# Recognizing aromatic loops and flanking arginines on a bacterial NAD(+) diphosphatase

A surface that mixes aromatic rings with charged and polar groups poses a double problem: a partner must shield the nonpolar parts from water while leaving the polar ones able to form hydrogen bonds. This study concerned such a site on a bacterial NAD(+) diphosphatase, and an 83-residue helical minibinder directed against it. All structures and outcomes were computed predictions, and none was confirmed by experiment.

Target sequence: MQNLREALSQAVDEVEFAALSRKAQLARWQQQAQFCHCCASPLRRHAQEEIARECTGCGHVHYPPVSPCIIVLITKGDQCLLAHAANFAPGRYSTLAGFIEPGETAEQAVAREVREEVGIEVTNIRYFKSQSWPFPHSLMLGFFAEYAGGDLQPDGVEILAADWFSADKLPSLPPAFAISGQLIEHFLSGRLND

Starting binder: SKAYIESQLNYIKDKAKELFPDYKELFELFEKIRKEVRESGSVEKADEFFDLMNKLFFFYFLFGGFNEEAVKKELQEMLDKVQ

Modelled complex:
């Protein structure tokens, strides 16, 4: 049986990708959502809402989680910022990512994660596109941002190295089907202002 | 409950085969943690192990690959926590 990552990488368009992601997330949700958190009675399918489950004891309705996560490619002229995390494959560099915290806008989370992980300021934070990410239930929100000041200071814990790269001298990059790779490919296409 | 814990452990086992297909030492460490969590009967320990594994799946699949020694360190720290 084809694994989920392989199936996602082979999806022919965004419609097929979304369908695979939905199927995986709902299957996981149905497997996990067996008992009510409030009263421990069994859950059953909700009569009116396909994705919801309702408690057979107290009637509380439970919905699948979706965790918002930003991912950002930072640019400075014709260069982009790529970082190497401790758990990346040797030589692999990629964009910065982090979960949105309660109370934040997505743009605030971009600025915070960039400052925390690599010590710089950014401006012109702008949405690129999103990607459903069923590992296990994230929504990736892709952004570009422009360097606005500060010296690169990788935090030494999550981020071990960060550097500015140009199109003709790139390190090992993330997979093209993932939003991380899509951000980088879009930058390399010269279409940031489109 | 026992059913909840087993559901969590089975899910991450299926994904772990994808993450560590050629890394016997990592898979053995992973299975040892699964055994300790199962025997503990602790929902909290099961959730912590589940969260770690999903973090690894998230980043590995998003960024394409992993550092074996870094993953081993994280798994060893989890094992120490659940014993």
């Amino acid at each position: 049986m084809q694994n989920l990552r392989e199936a996602l990488s082979q999806a022919v368009d965004e419609v097929e990708f979304a369908a695979l992601s939905r199927k995986a997330q709902l299957a996981r949700w149905q497997q996990q959502a067996q008992f009510c958190h409030c009263c421990a009675s069994p859950l059953r399918r909700h009569a009116q809402e396909e994705i919801a489950r309702e408690c057979t004891g107290c009637g509380h309705v439970h919905y699948p989680p979706v965790s918002p996560c930003i991912i950002v490619l930072i640019t400075k002229g014709d260069q982009c910022l790529l970082a190497h995390a401790a758990n990346f494959a040797p030589g692999r560099y990629s964009t910065l990512a982090g979960f949105i915290e309660p109370g934040e806008t997505a743009e605030q989370a971009v600025a915070r994660e960039v400052r925390e992980e690599v010590g710089i300021e950014v401006t012109n934070i702008r949405y690129f596109k999103s990607q459903s990410w069923p590992f296990p239930h994230s929504l990736m929100l892709g952004f570009f941002a422009e360097y606005a000041g500060g010296d690169l200071q990788p935090d030494g814990v999550e981020i071990l190295a960060a550097d500015w790269f140009s199109a003709d001298k790139l390190p090992s990059l993330p997979p093209a089907f993932a939003i991380s790779g899509q951000l980088i490919e879009h930058f390399l296409s010269g279409r940031l202002n489109d | 409950s026992k059913a909840y814990i087993e559901s969590q452990l089975n899910y991450i086992k299926d994904k772990a085969k994808e993450l560590f297909p050629d890394y016997k030492e990592l898979f053995e460490l992973f299975e040892k943690i699964r055994k300790e969590v199962r025997e503990s009967g602790s929902v909290e320990k099961a959730d912590e192990f589940f969260d770690l594994m999903n973090k690894l799946f998230f980043f590995y699949f998003l960024f394409g690959g992993f550092n074996e020694e870094a993953v081993k360190k994280e798994l060893q720290e989890m094992l120490d926590k659940v014993q």

In the starting model, the binder's first helix lay along target Arg28 and Gln32. Its third helix presented Phe58, Phe61, Leu62 and Phe63 to a surface that included target Phe88, Trp133 and Phe135, and the following loop met target Asn87 and Arg92. Each round mutated the working design, meaning the best binder found up to that point, and was judged against it.

## The first helix and the loop after the third

In round 1, the Glu18Met variant was set against the starting binder, and its predicted binding was inferior. The glutamate had rested against target Asn3. The variant could not be placed reliably on the target, so the cause remained uncertain.

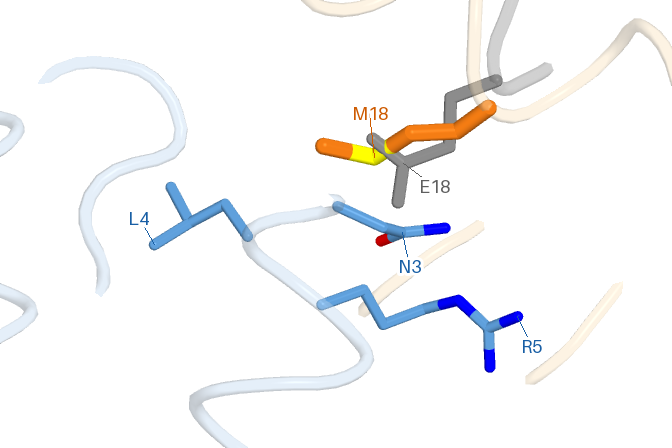
Glu18Met near target Asn3, Leu4 and Arg5, with the old side chain in gray, the new one in orange and target residues in blue. Throughout, dashed lines are the polar contacts of just the one model drawn; a bond that most other predictions lack is treated as absent in the text.

Gly64Ala, in round 2, greatly hindered modelled binding. The backbone of this loop glycine had hydrogen-bonded to target Arg92. Glycine allows conformations and close approaches that alanine disfavors, but without a dependable model of the new complex, that explanation was conjecture.

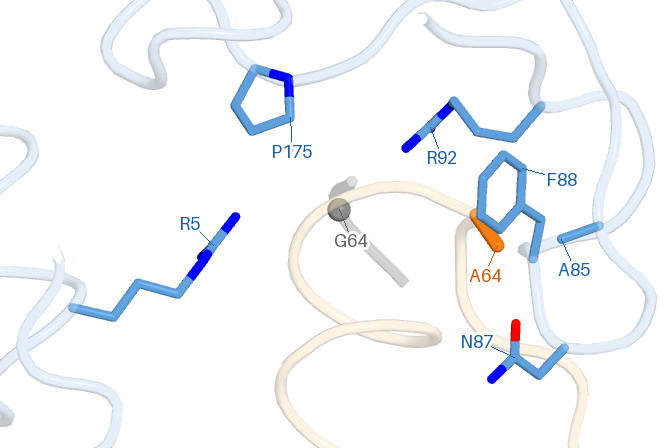
Gly64Ala, overlaid on the earlier design's pose, near target Asn87, Phe88 and Arg92.

Round 3 classed Tyr11Phe as lowering predicted affinity. The tyrosine, in the first helix, had lain against target Arg28. Only its hydroxyl was removed, which suggested a role for that group, although the variant's position was too uncertain to show one.

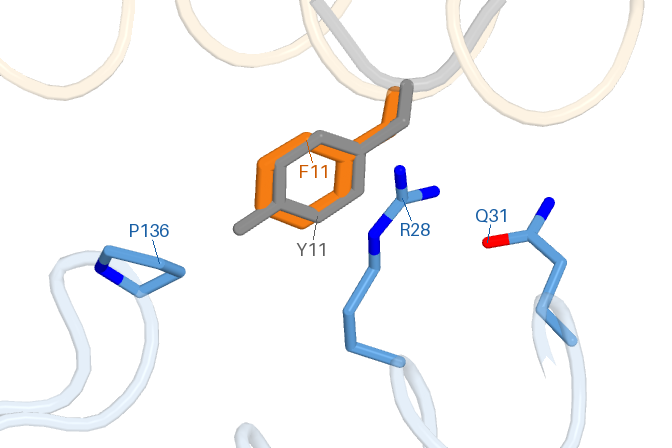
Tyr11Phe beside target Arg28, Gln31 and Pro136.

## The third helix and its surroundings

With Phe61Met in round 4, computed recognition of the target was about equal to that of the starting binder, which remained the working design. Methionine kept the ring's contacts with target Arg5 and Phe135 and added Trp133, while binder Phe57 reached target Phe135. An aromatic ring seemed unnecessary here.

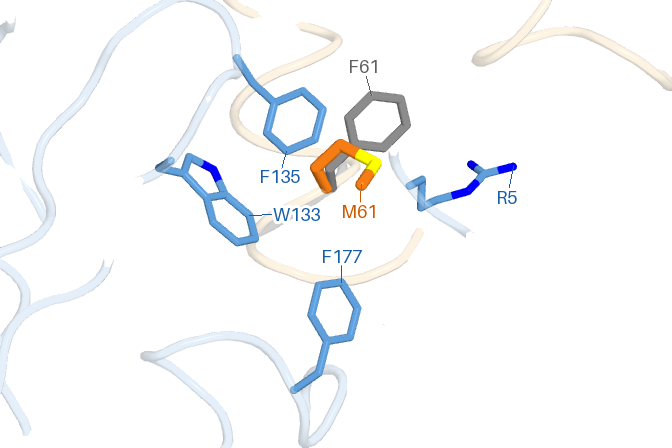
Phe61Met among target Arg5, Trp133, Phe135 and Phe177.

In round 5, predicted affinity for the Phe59Thr variant went up, and the mutation was carried forward. The phenylalanine, in the third helix, had made no lasting contact with the target, whereas threonine settled against target Phe88. The short, branched side chain apparently fitted beside this loop better than the ring had.

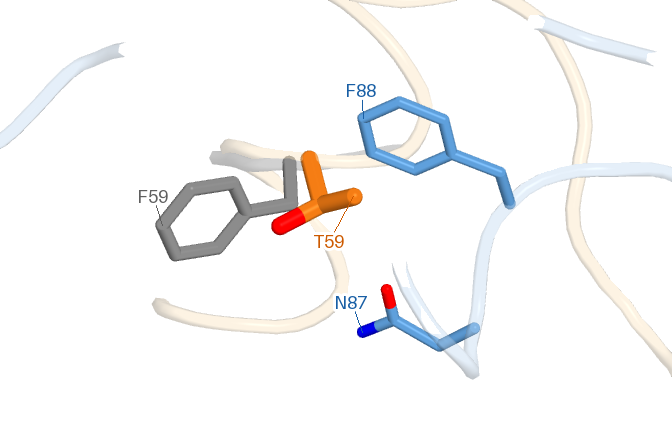
Phe59Thr next to target Asn87 and Phe88.

Round 6 compared Asp14Ser with the new working design and found its modelled binding inferior. Neither residue at this first-helix position engaged the target steadily, and the one gain, between binder Phe58 and target Cys69, did not explain the decline.

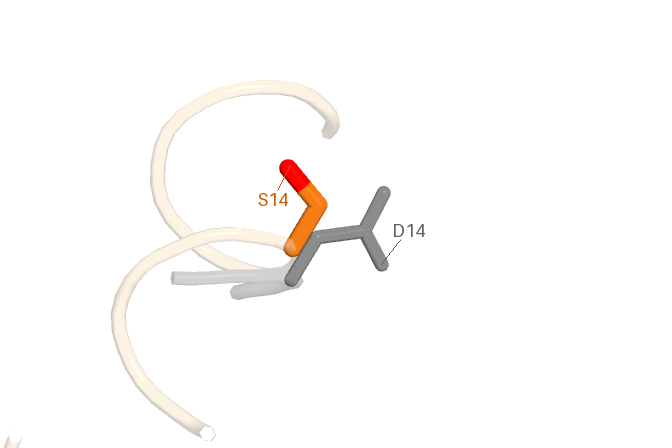
Asp14Ser, with no target residue near enough to be drawn.

Glu18Phe/Phe61Asn, in round 7, was predicted to hinder binding. Binder Phe18 still touched target Asn3 but lacked the glutamate's hydrogen bond to the backbone of target Leu4. Binder Asn61 stayed against target Arg5, Trp133 and Phe135 and hydrogen-bonded to the arginine, while binder Lys15 bonded to the backbone of target Pro134. The new hydrogen bonds evidently did not cover the costs, which could not be assigned to either mutation alone.

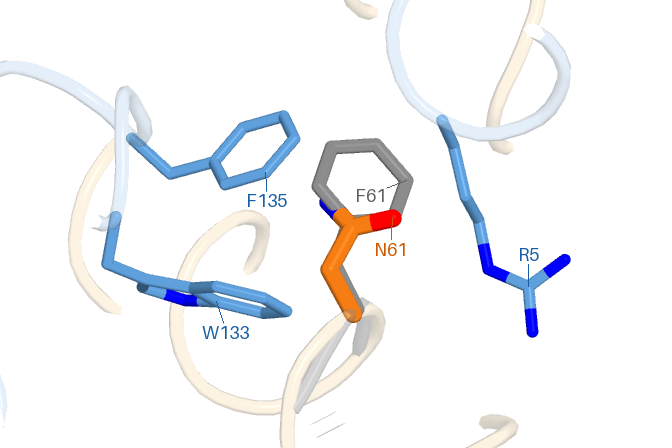
Phe61Asn beside target Arg5, Trp133 and Phe135.

Round 8 marked Phe61Gly as affinity-enhancing in the model, and it joined the working design. The ring's contacts with target Arg5, Trp133 and Phe135 gave way to a hydrogen bond from the binder backbone to that arginine. Binder Phe57 gained target Arg28 and Phe135, and binder Tyr11 gained target Gln32, while binder Glu18, Phe50 and Leu62 left target Asn3, Arg28 and Trp133, respectively. Glycine usually costs helix stability, but removing the side chain may have let the binder seat itself more favorably.

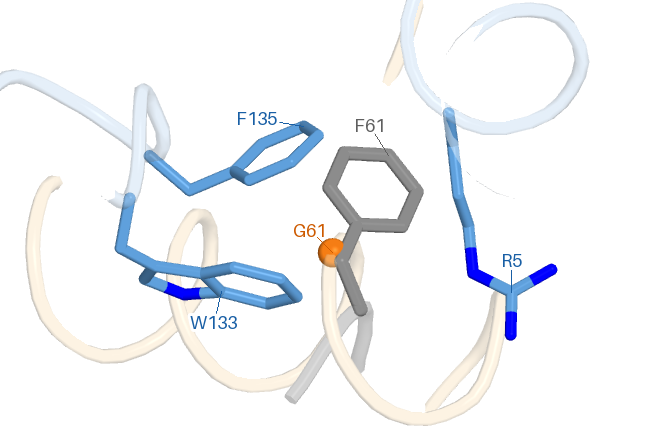
Phe61Gly with target Arg5, Trp133 and Phe135.

With Asn54Ile in round 9, predicted affinity fell sharply. Both residues at this third-helix position leaned on target Pro136, but binder Gln8 lost its hydrogen bond to target Gln32. The branched isoleucine may have shifted the helices, though the contacts hardly accounted for so large a drop.

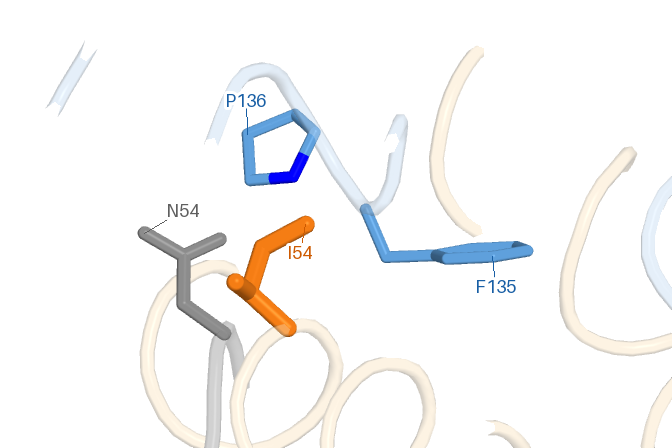
Asn54Ile beside target Phe135 and Pro136.

## The target loops around Asn87 and His37

In round 10, Phe66Leu/Asn67His was weighed against the working design, and its computed binding was inferior. In the binder loop, Phe66 had grazed target Asn87 and Ala89, and leucine grazed only the former. Binder His67 kept the backbone pairing and contact with target Asn87 and also reached Ala89 and Pro90. The broader contact did not explain the loss, and the two mutations were not tested apart.

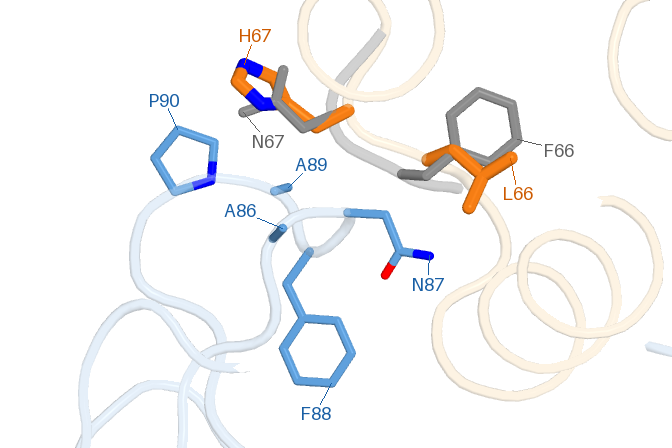
Phe66Leu/Asn67His along the target loop from Ala86 to Pro90.

Tyr4Met, in round 11, was binding-neutral in the prediction and was not kept. Both side chains, near the start of the first helix, lay against target His37, which suggested that either could supply the nonpolar surface for this contact.

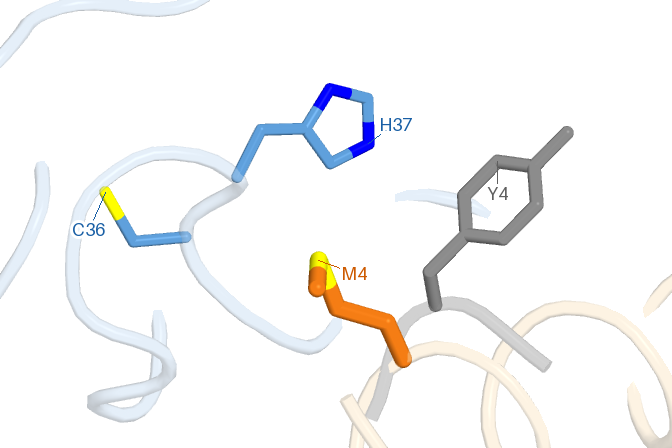
Tyr4Met near target Cys36 and His37.

Round 12 classed Glu18Thr/Thr59Val as preserving predicted affinity, and the working design stood. Binder position 18 lost a marginal contact with target Leu4, and binder Tyr60 gained one with target Arg5. Valine, shaped like threonine but without its hydroxyl, stayed against target Phe88 while giving up the hydrogen bond and contact with Asn87. That bond appeared dispensable, unless the other changes compensated for it.

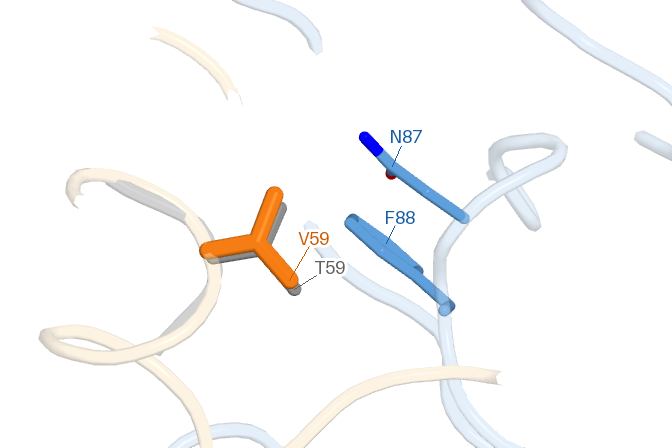
Thr59Val beside target Asn87 and Phe88.

In the Thr59Ser variant of round 13, modelled recognition was poorer than in the working design. Serine kept the hydrogen bond to target Asn87 but no longer nestled against that residue or Phe88. Together with the valine result, this implied that threonine's methyl group mattered more than its hydroxyl.

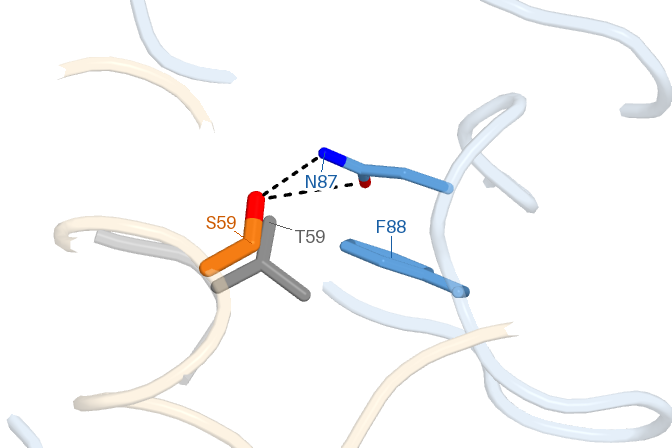
Thr59Ser beside target Asn87 and Phe88.

## The end of the third helix

In round 14, predicted affinity for Glu18His/Phe63Tyr went down. Binder Tyr63 retained the ring's contacts with target Phe88, Arg92 and Pro174 and added a hydrogen bond to the backbone of target Tyr93. Binder His18 lacked the glutamate's faint contact with target Leu4, and binder Tyr60 left target Phe135. Burying a hydroxyl can cost more than its hydrogen bond repays, but either mutation could have been responsible.

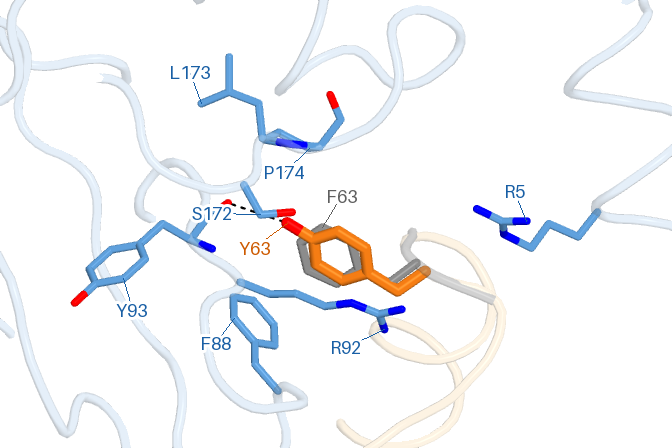
Phe63Tyr among target Phe88, Arg92, Tyr93 and Pro174.

Round 15 set Leu62Trp against the working design, and its expected binding was inferior. The backbone hydrogen bond to target Arg5 survived, while the side chain exchanged target Pro174 for Phe88, Ser94, Trp133 and Ser180. The indole reached farther, perhaps at the price of crowding a space that suited leucine.

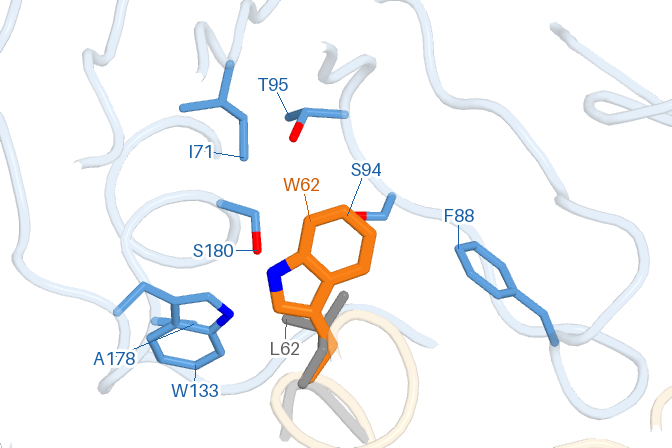
Leu62Trp among target Phe88, Ser94, Trp133 and Ser180.

## The target surface around Pro136 and Arg28

Ala3Pro/Lys15Leu, in round 16, helped predicted binding, and both first-helix mutations were kept. The alanine had touched target Phe35 and Ala40, and proline retained only Ala40. The lysine had had no steady partner on the target, whereas leucine met Pro136. Binder Tyr11 also came against target Pro136 and His137, hydrogen-bonding to the histidine. Nonpolar cover for the target proline was a plausible source of the gain, but neither mutation was isolated.

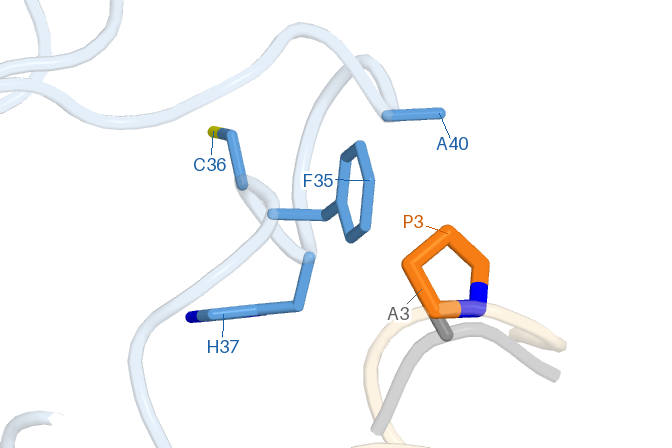
Ala3Pro near target Phe35, His37 and Ala40.

Round 17 marked Tyr60Phe as affinity-lowering in the model. The third-helix tyrosine had rested on target Phe135, while phenylalanine merely brushed target Arg5. Binder Pro3 gained target Phe35, but binder Tyr11 and Leu15 parted from target His137 and Pro136, respectively. The hydroxyl may therefore have helped to maintain the placement of both helices.

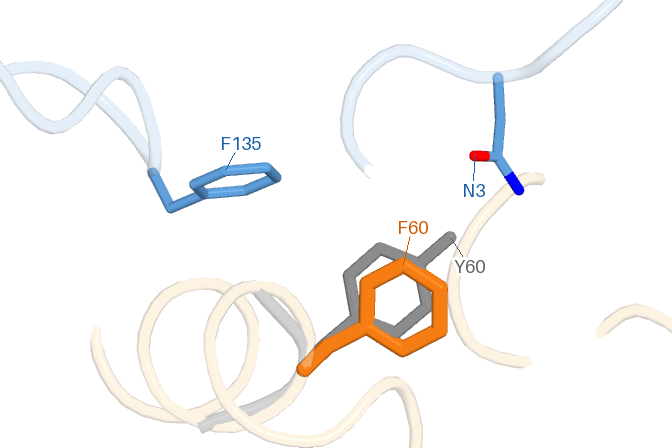
Tyr60Phe with target Asn3 and Phe135.

With Glu18Lys in round 18, computed recognition was poorer than in the working design. By then the glutamate formed a salt bridge with target Arg28, and lysine instead put a positive charge beside that arginine. Repulsion was a likely cause, and binder Leu15 also lost contact with target Pro136.

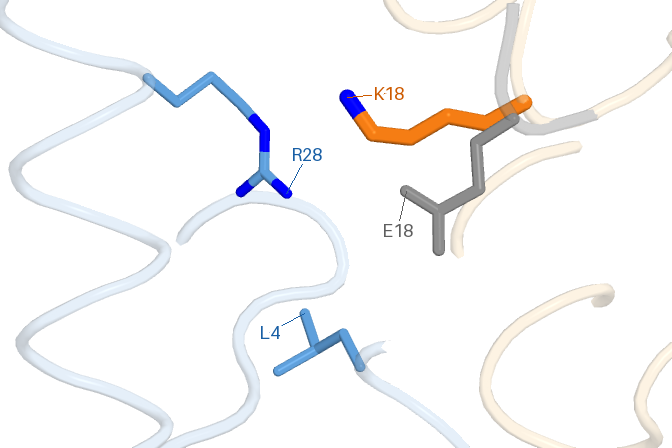
Glu18Lys near target Leu4 and Arg28.

## The interface as a whole

The best design was that of round 16, carrying Ala3Pro/Lys15Leu/Phe59Thr/Phe61Gly. Its predicted binding was far better than that of the starting binder, and its interface was modelled with confidence.

Final binder: SKPYIESQLNYIKDLAKELFPDYKELFELFEKIRKEVRESGSVEKADEFFDLMNKLFFTYGLFGGFNEEAVKKELQEMLDKVQ

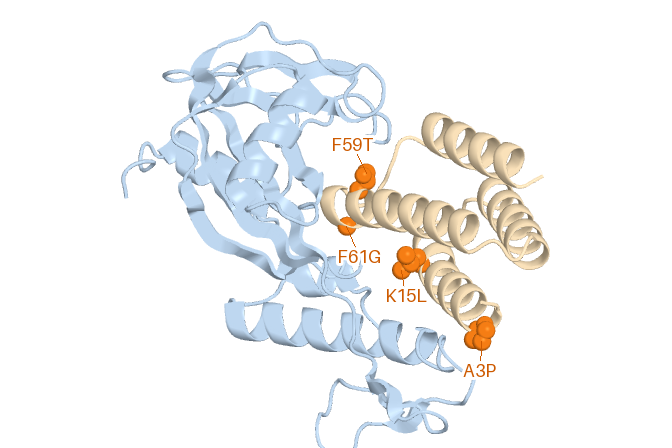
The whole final complex, with the target in pale blue, the binder in pale orange and the side chains that differ from the start as orange spheres.

The predictions favored a third helix that covered the target's nonpolar loops with side chains of suitable size. Binder Phe57 and Tyr60 met target Phe135, binder Phe58 met target Trp133 and Met140, and binder Leu62 and Phe63 met target Pro174, although positions 57 and 58 were never varied. A small branched residue was preferred at 59, against target Phe88, and glycine at 61, where the backbone bonded to target Arg5. The following binder loop paired with target Asn87 through the backbone of Asn67.

On the first helix, the predictions favored tyrosine at 11, near target His137, and glutamate at 18, opposite target Arg28. Leucine at 15, introduced together with proline at 3, covered target Pro136, and binder Gln8 supplied a hydrogen bond to target Gln32.

The changes most strongly disfavored were Gly64Ala and Asn54Ile. The predictions also argued against removing the hydroxyl from binder Tyr11 or Tyr60, and against serine at 14 or 59, methionine or lysine at 18, and tryptophan at 62. Extra contacts or hydrogen bonds did not by themselves bring better predicted binding.